# Reading a minibinder interface, edit by edit

How does a binder grip a surface where greasy side chains sit beside charged ones? Covering nonpolar groups is usually favorable, but taking water from a charge costs energy unless a partner replaces it. This site, on a helix-hairpin-helix domain-containing protein from Actinomycetota, poses that problem. Every structure and binding effect described here is a computational prediction, not a measurement.

Target sequence: MDQYAELDGNWVAIGLPAPARRALIDDGLFSVSDLRKTSLAALKELHGMGPNAIRVLVAEMKKADLSFRK

Starting binder: SEALRRSPGAQELLRARDEALRRIARRLAAEGVPPGEAARQPSDFRAYFAMLLRGFLEDPSPATLRKNLRLVRRD

Predicted complex (target, then binder):
């Protein structure tokens, strides 16, 4: 459990619940900028990634003017 | 550690870690990333790798090894 604490600070900061933070960390994604490496479809398939978490990530990408992978 | 020396899968993961760190360093140098950000990316990768390795040592199946190698070697 503590191993996620080293990596999840950016996800905590935007209010993601623990299951979504673990899913992102397990997939090697540590910040909003890292989401450019993955598609929205792939994110929706991650275990622990619920619709509220997806909504937050989409909003953060839009705020940062970044795009998911196709 | 002695457990790491006795695990061929762990040794392969450690080699993949070193290759990934070299790849990260080359990318950061090529992109001219500021020194503070340049230090952060290898640090995050090392913490992530430690998590993957710990999980592999707790479940050293061939499937786990293949998954972890794919994750470590992902661009």
């Amino acid at each position: 459990m503590d191993q996620y604490a080293e990596l999840d600070g950016n996800w905590v900061a935007i209010g993601l619940p623990a299951p979504a933070r673990r899913a992102l960390i397990d997939d090697g994604l540590f910040s909003v900028s890292d989401l450019r490496k993955t598609s929205l479809a792939a994110l929706k398939e991650l275990h622990g990634m619920g619709p509220n978490a997806i909504r937050v990530l989409v909003a953060e990408m839009k705020k940062a003017d970044l795009s998911f992978r196709k | 550690s002695e457990a790491l020396r006795r695990s061929p899968g762990a040794q392969e993961l450690l080699r993949a870690r070193d290759e990934a760190l070299r790849r990260i360093a080359r990318r950061l140098a090529a992109e001219g990333v500021p020194p503070g950000e340049a230090a952060r990316q290898p640090s995050d990768f090392r913490a992530y790798f430690a998590m993957l390795l710990r999980g592999f040592l707790e479940d050293p199946s061939p499937a786990t090894l293949r998954k972890n190698l794919r994750l470590v070697r992902r661009d």

All edits are on the binder. Each mutant is compared with the baseline, the best design so far, and only improvements carry forward.

## D to H at position 44

D44, on helix 3, rests against target L7 and F30. Would histidine be a gain or a loss for binding?

Result: Neither one, by prediction. H44 touches the same pair, suggesting that the negative charge is dispensable.

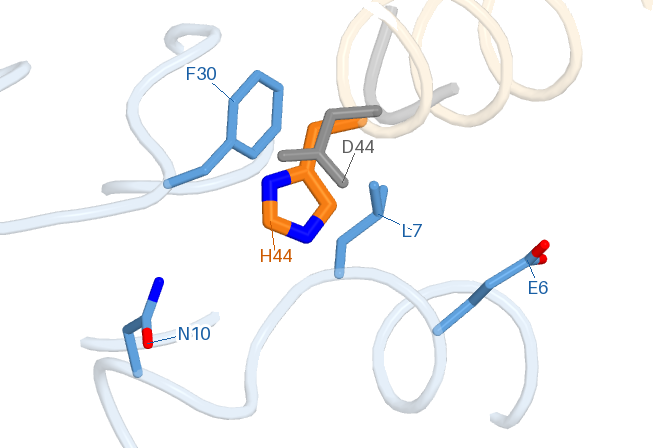
D to H at position 44 near L7 and F30, with the old side chain gray, the new one orange and target residues blue. Only one of the repeated predictions is pictured each time, with dashes for its possible hydrogen bonds; only those that persist from model to model count as bonds in the text.

## Y to N at position 48, M to R at position 51

On helix 3, Y48 touches target D26, G28 and F30 and hydrogen-bonds to the D26 backbone. M51 meets target Q3, Y4 and I25. What's the binding verdict on these edits?

Result: Unfavorable: weaker predicted binding. No reliable pose emerges, perhaps because two largely nonpolar side chains become polar together.

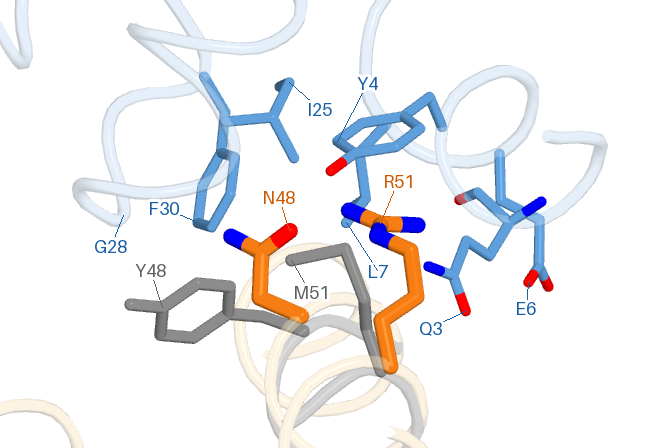
Y48 to N and M51 to R, overlaid on the baseline pose near target Y4, I25 and F30.

## A to L at position 47, R to T at position 74

A47, on helix 3, touches target L7. R74, on helix 4, salt-bridges to target D27 and hydrogen-bonds to its backbone. Do these edits make a better binder?

Result: No, a worse one is predicted. Its placement is uncertain; crowding by leucine or loss of the bridge could contribute.

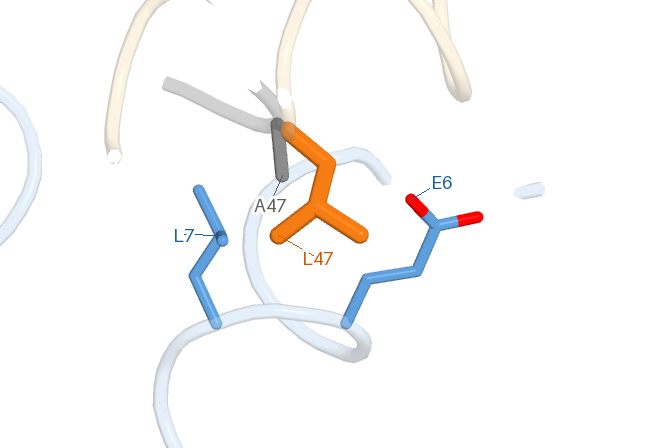
A47 to L near target E6 and L7.

## R to V at position 40, D to S at position 44

R40, on helix 3, grazes target N10, while D44 meets target L7 and F30. Do these edits make association less stable?

Result: Yes, predicted stability falls. Without a dependable pose, the cause stays open.

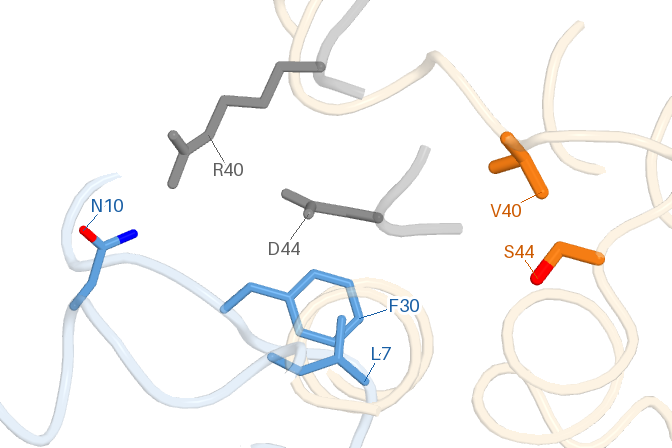
R40 to V and D44 to S, overlaid on the baseline pose near target L7, N10 and F30.

## L to K at position 71

L71, on helix 4, brushes target D26 and D27. Would lysine be a gain or a loss?

Result: A predicted loss, with no settled pose. Nearby acids apparently do not guarantee that a positive charge helps.

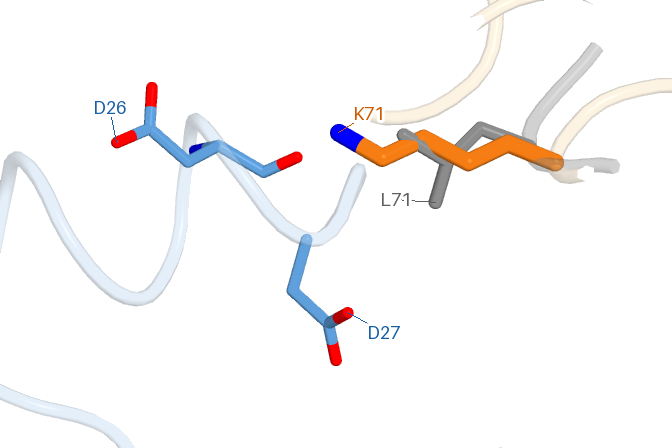
L71 to K, overlaid on the baseline pose near target D26 and D27.

## D to E at position 44, Y to Q at position 48

D44 and Y48 both lean on target F30. What's the verdict on a longer acid and an amide?

Result: Unfavorable: binding is expected to weaken. The pose is unresolved, but removing the ring may cost packing surface.

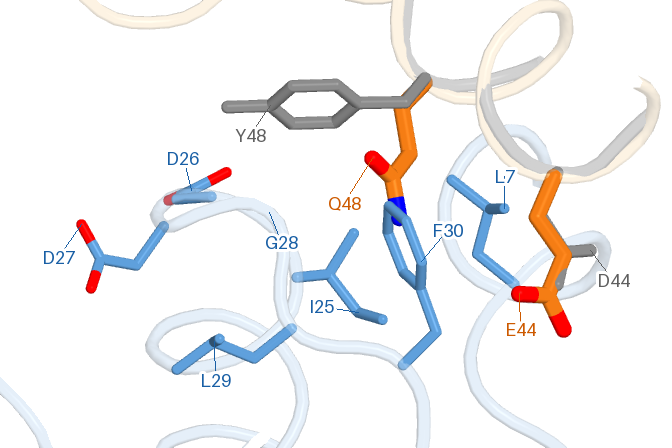
D44 to E and Y48 to Q, overlaid on the baseline pose near target L7, G28 and F30.

## D to I at position 44, D to Q at position 75

D44 lies against target L7 and F30, while D75, in the terminal loop, has no lasting contact. Do these edits make a better binder?

Result: Yes, a far better one by prediction, and it becomes the baseline. I44 packs against target F30, and Q75 skims target G28, F30 and K37. Target L7 gains contact with binder Y48 and M51 and loses A47. Better nonpolar packing and less negative charge near an acidic surface are plausible reasons, though neither edit is tested alone.

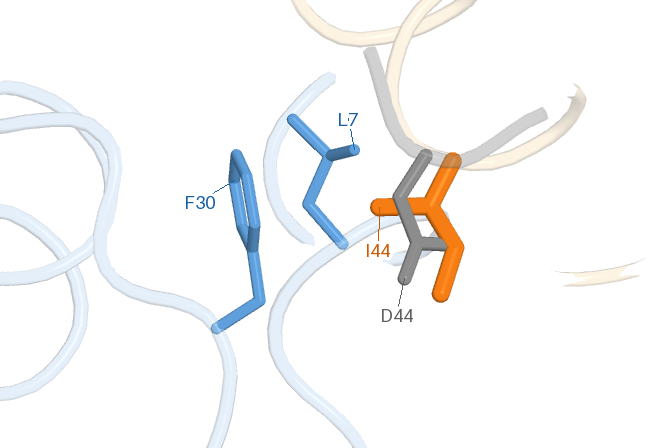
D44 to I near target L7 and F30.

## F to R at position 45, Y to F at position 48

F45, on helix 3, has no steady partner. Y48 touches target L7, G28 and F30 and hydrogen-bonds to the backbone of target D26 and G28. Do these edits make association less stable?

Result: No, modelled association becomes more stable, and both carry forward. R45 lies against target F30 and salt-bridges to D34, despite the target's positive K37 nearby. F48 gives up the hydrogen bonds but adds target I25. The bridge, the broader packing or both may be responsible.

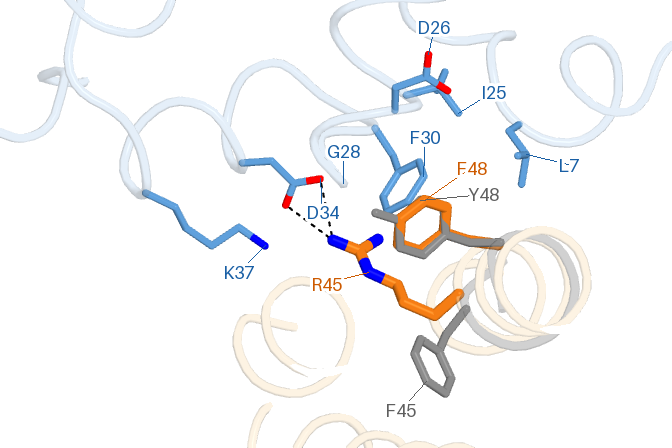
F45 to R and Y48 to F near target I25, F30, D34 and K37.

## R to Q at position 74

R74 forms a salt bridge with target D27. Would glutamine be a gain or a loss?

Result: Neither is predicted, so R74 stays. Q74 only grazes target K37. The lost bridge seems to contribute little, as is common for charge pairs exposed to water.

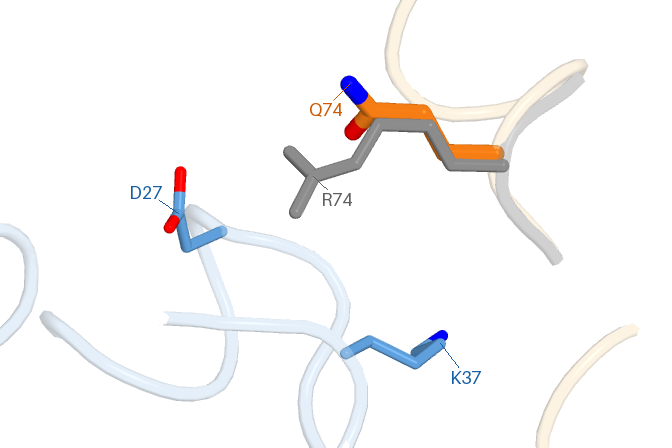
R74 to Q near target D27 and K37.

## R to F at position 45, L to F at position 71

R45 engages target F30 and D34, and L71 now packs against target D27. What's the verdict on two phenylalanines?

Result: Unfavorable: much weaker predicted binding. No trustworthy pose remains. Phenylalanine cannot form the salt bridge, and a ring at 71 may fit poorly.

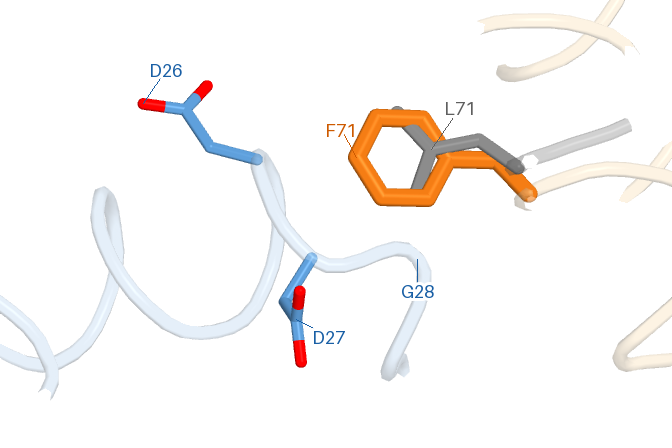
L71 to F near target D26, D27 and G28.

## I to F at position 44, F to V at position 48

In this baseline, I44 touches target L7 and F30, and F48 covers those plus target I25 and G28. Does relocating the ring make a better binder?

Result: No, a far worse one is expected. The pose is uncertain, but bulk at 44 apparently cannot replace bulk at 48.

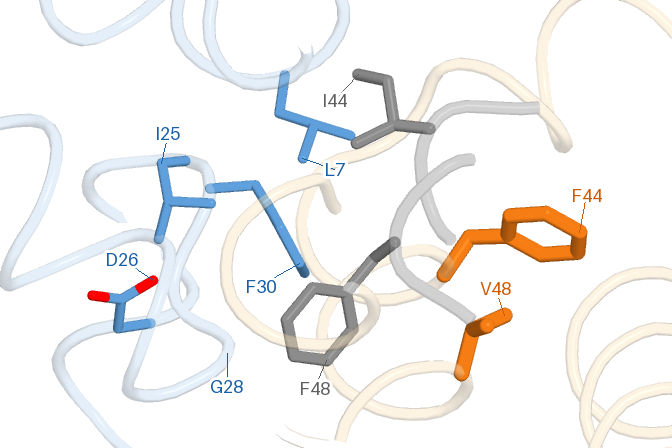
I44 to F and F48 to V, overlaid on the baseline pose near target L7, I25 and F30.

## I to V at position 44, F to Q at position 48

I44 and F48 share the target's nonpolar L7 and F30. Do these edits make association less stable?

Result: Yes, computed stability drops sharply. The binder finds no clear placement, possibly because a shorter side chain and a polar one cover this patch poorly.

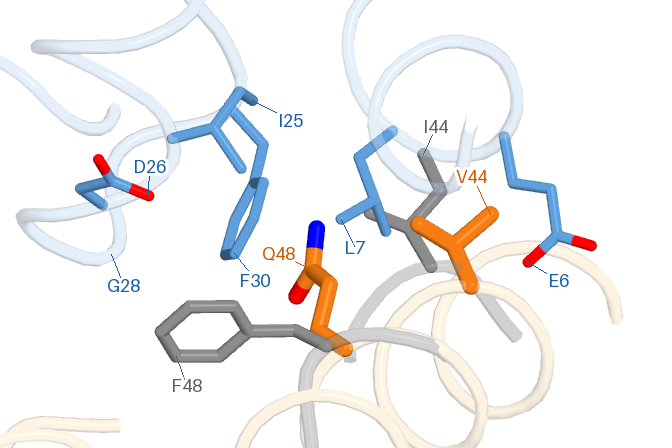
I44 to V and F48 to Q, overlaid on the baseline pose near target L7, I25 and F30.

## I to V at position 44, M to L at position 51

I44 meets target L7 and F30, while M51 meets target Q3, Y4 and L7. Would these edits be a gain or a loss?

Result: A large predicted loss, without a reliable pose. Both replacements are nonpolar, so reach or shape probably matters at one position or both.

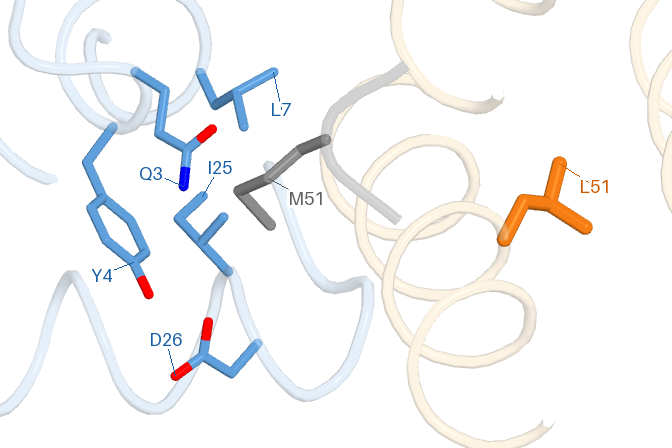
M51 to L near target Q3, Y4 and L7.

## R to Q at position 45, F to Y at position 48

R45 bridges to target D34, and F48 spans target L7, I25, G28 and F30. What's the binding verdict here?

Result: Unfavorable: weaker modelled binding. Q45 merely brushes target F30. Y48 hydrogen-bonds to the target backbone at D26 and G28, as does binder R74 at D27, but the ring leaves L7 and I25. The new bonds seem not to repay the lost bridge and packing.

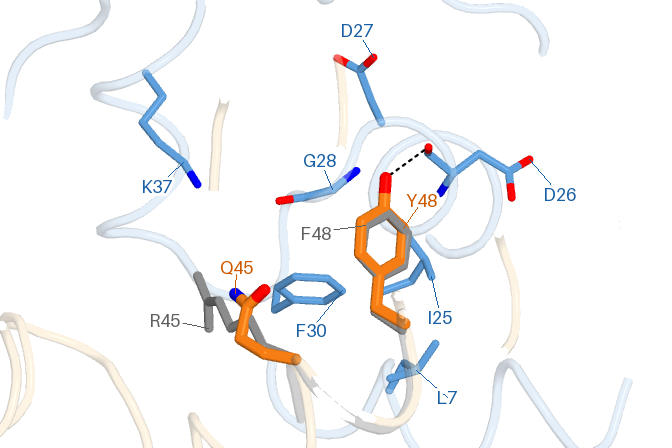
R45 to Q and F48 to Y near target D26, G28 and F30.

## P to E at position 42

P42, on helix 3, makes no persistent target contact. Does glutamate make a better binder?

Result: Yes, by prediction, and E42 joins the baseline. It also lacks a steady partner, so contacts do not explain the gain. Replacing proline might stabilize the helix.

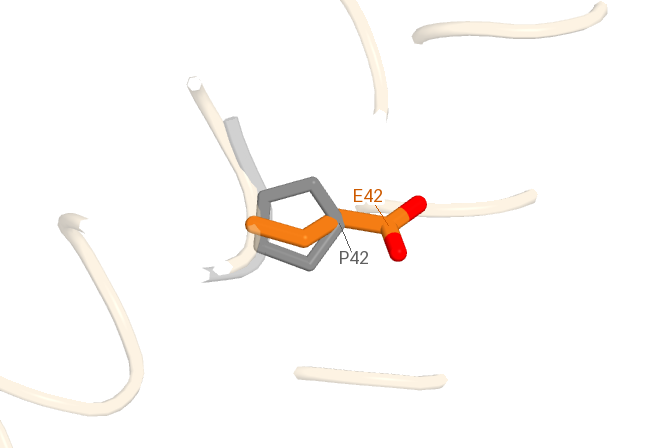
P42 to E, with no target residue close enough to draw.

## F to L at position 48

F48 sits against target L7, I25, G28 and F30. Does leucine make association less stable?

Result: Yes, far less stable in the prediction, with no convincing pose. This single edit suggests that being nonpolar is insufficient here and that the broad, flat ring matters.

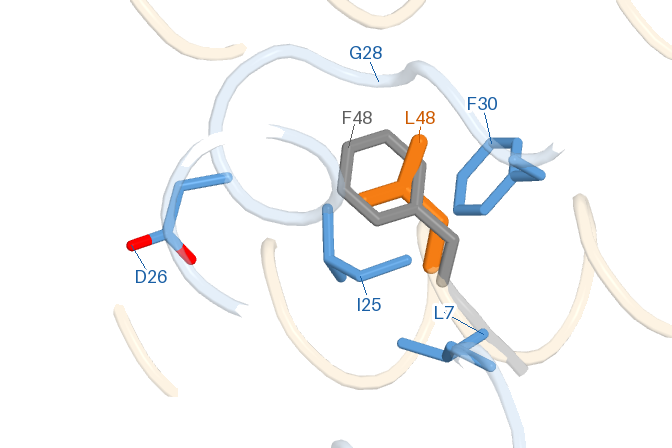
F48 to L near target L7, I25, G28 and F30.

## R to N at position 45, F to V at position 48

R45 pairs with target D34 and, like F48, touches target F30. Would these edits be a gain or a loss?

Result: A large loss is predicted. The pose is unresolved; the neutral asparagine and the small valine probably forfeit the bridge and the ring's packing.

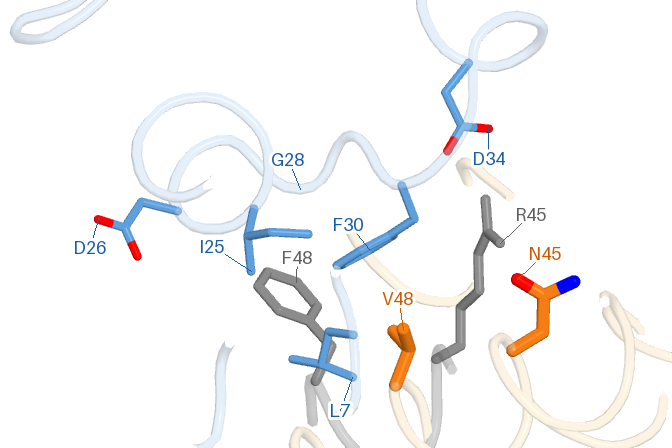
R45 to N and F48 to V near target L7, F30 and D34.

## What this target wants

The best design, predicted to bind far better than the start, carries E42, I44, R45, F48 and Q75.

Final sequence: SEALRRSPGAQELLRARDEALRRIARRLAAEGVPPGEAARQESIRRAFFAMLLRGFLEDPSPATLRKNLRLVRRQ

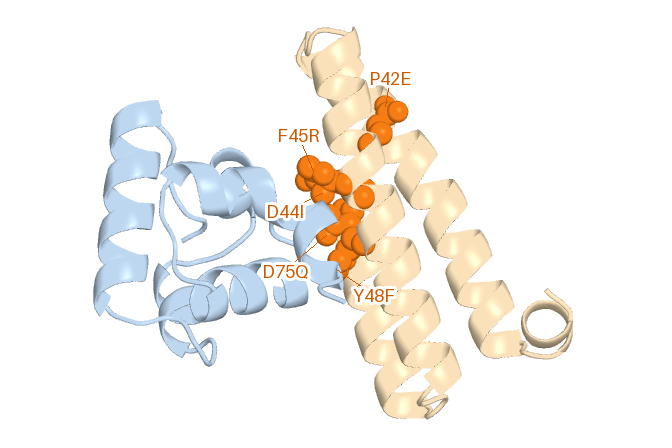
The final complex, with the target pale blue, the binder pale orange and side chains that differ from the start as orange spheres.

The predictions favor a nonpolar face on helix 3: phenylalanine at 48 over target L7, I25, G28 and F30, isoleucine at 44 against target F30, and methionine at 51 across target Q3, Y4 and L7. Arginines flank this face, with R45 pairing with target D34 and R54 hydrogen-bonding to target Q3. Support for I44, R45 and M51 comes from paired edits, so their individual shares are uncertain.

Beyond that helix, L71 packs against target D27 and Q75 hydrogen-bonds to the target's G28 backbone, while the R74 bridge appears optional. Outside the contacts, glutamate is favored over proline at 42.

The predictions argue against removing the ring at 48, placing lysine at 71, or trading nonpolar packing and the bridge to target D34 for backbone hydrogen bonds.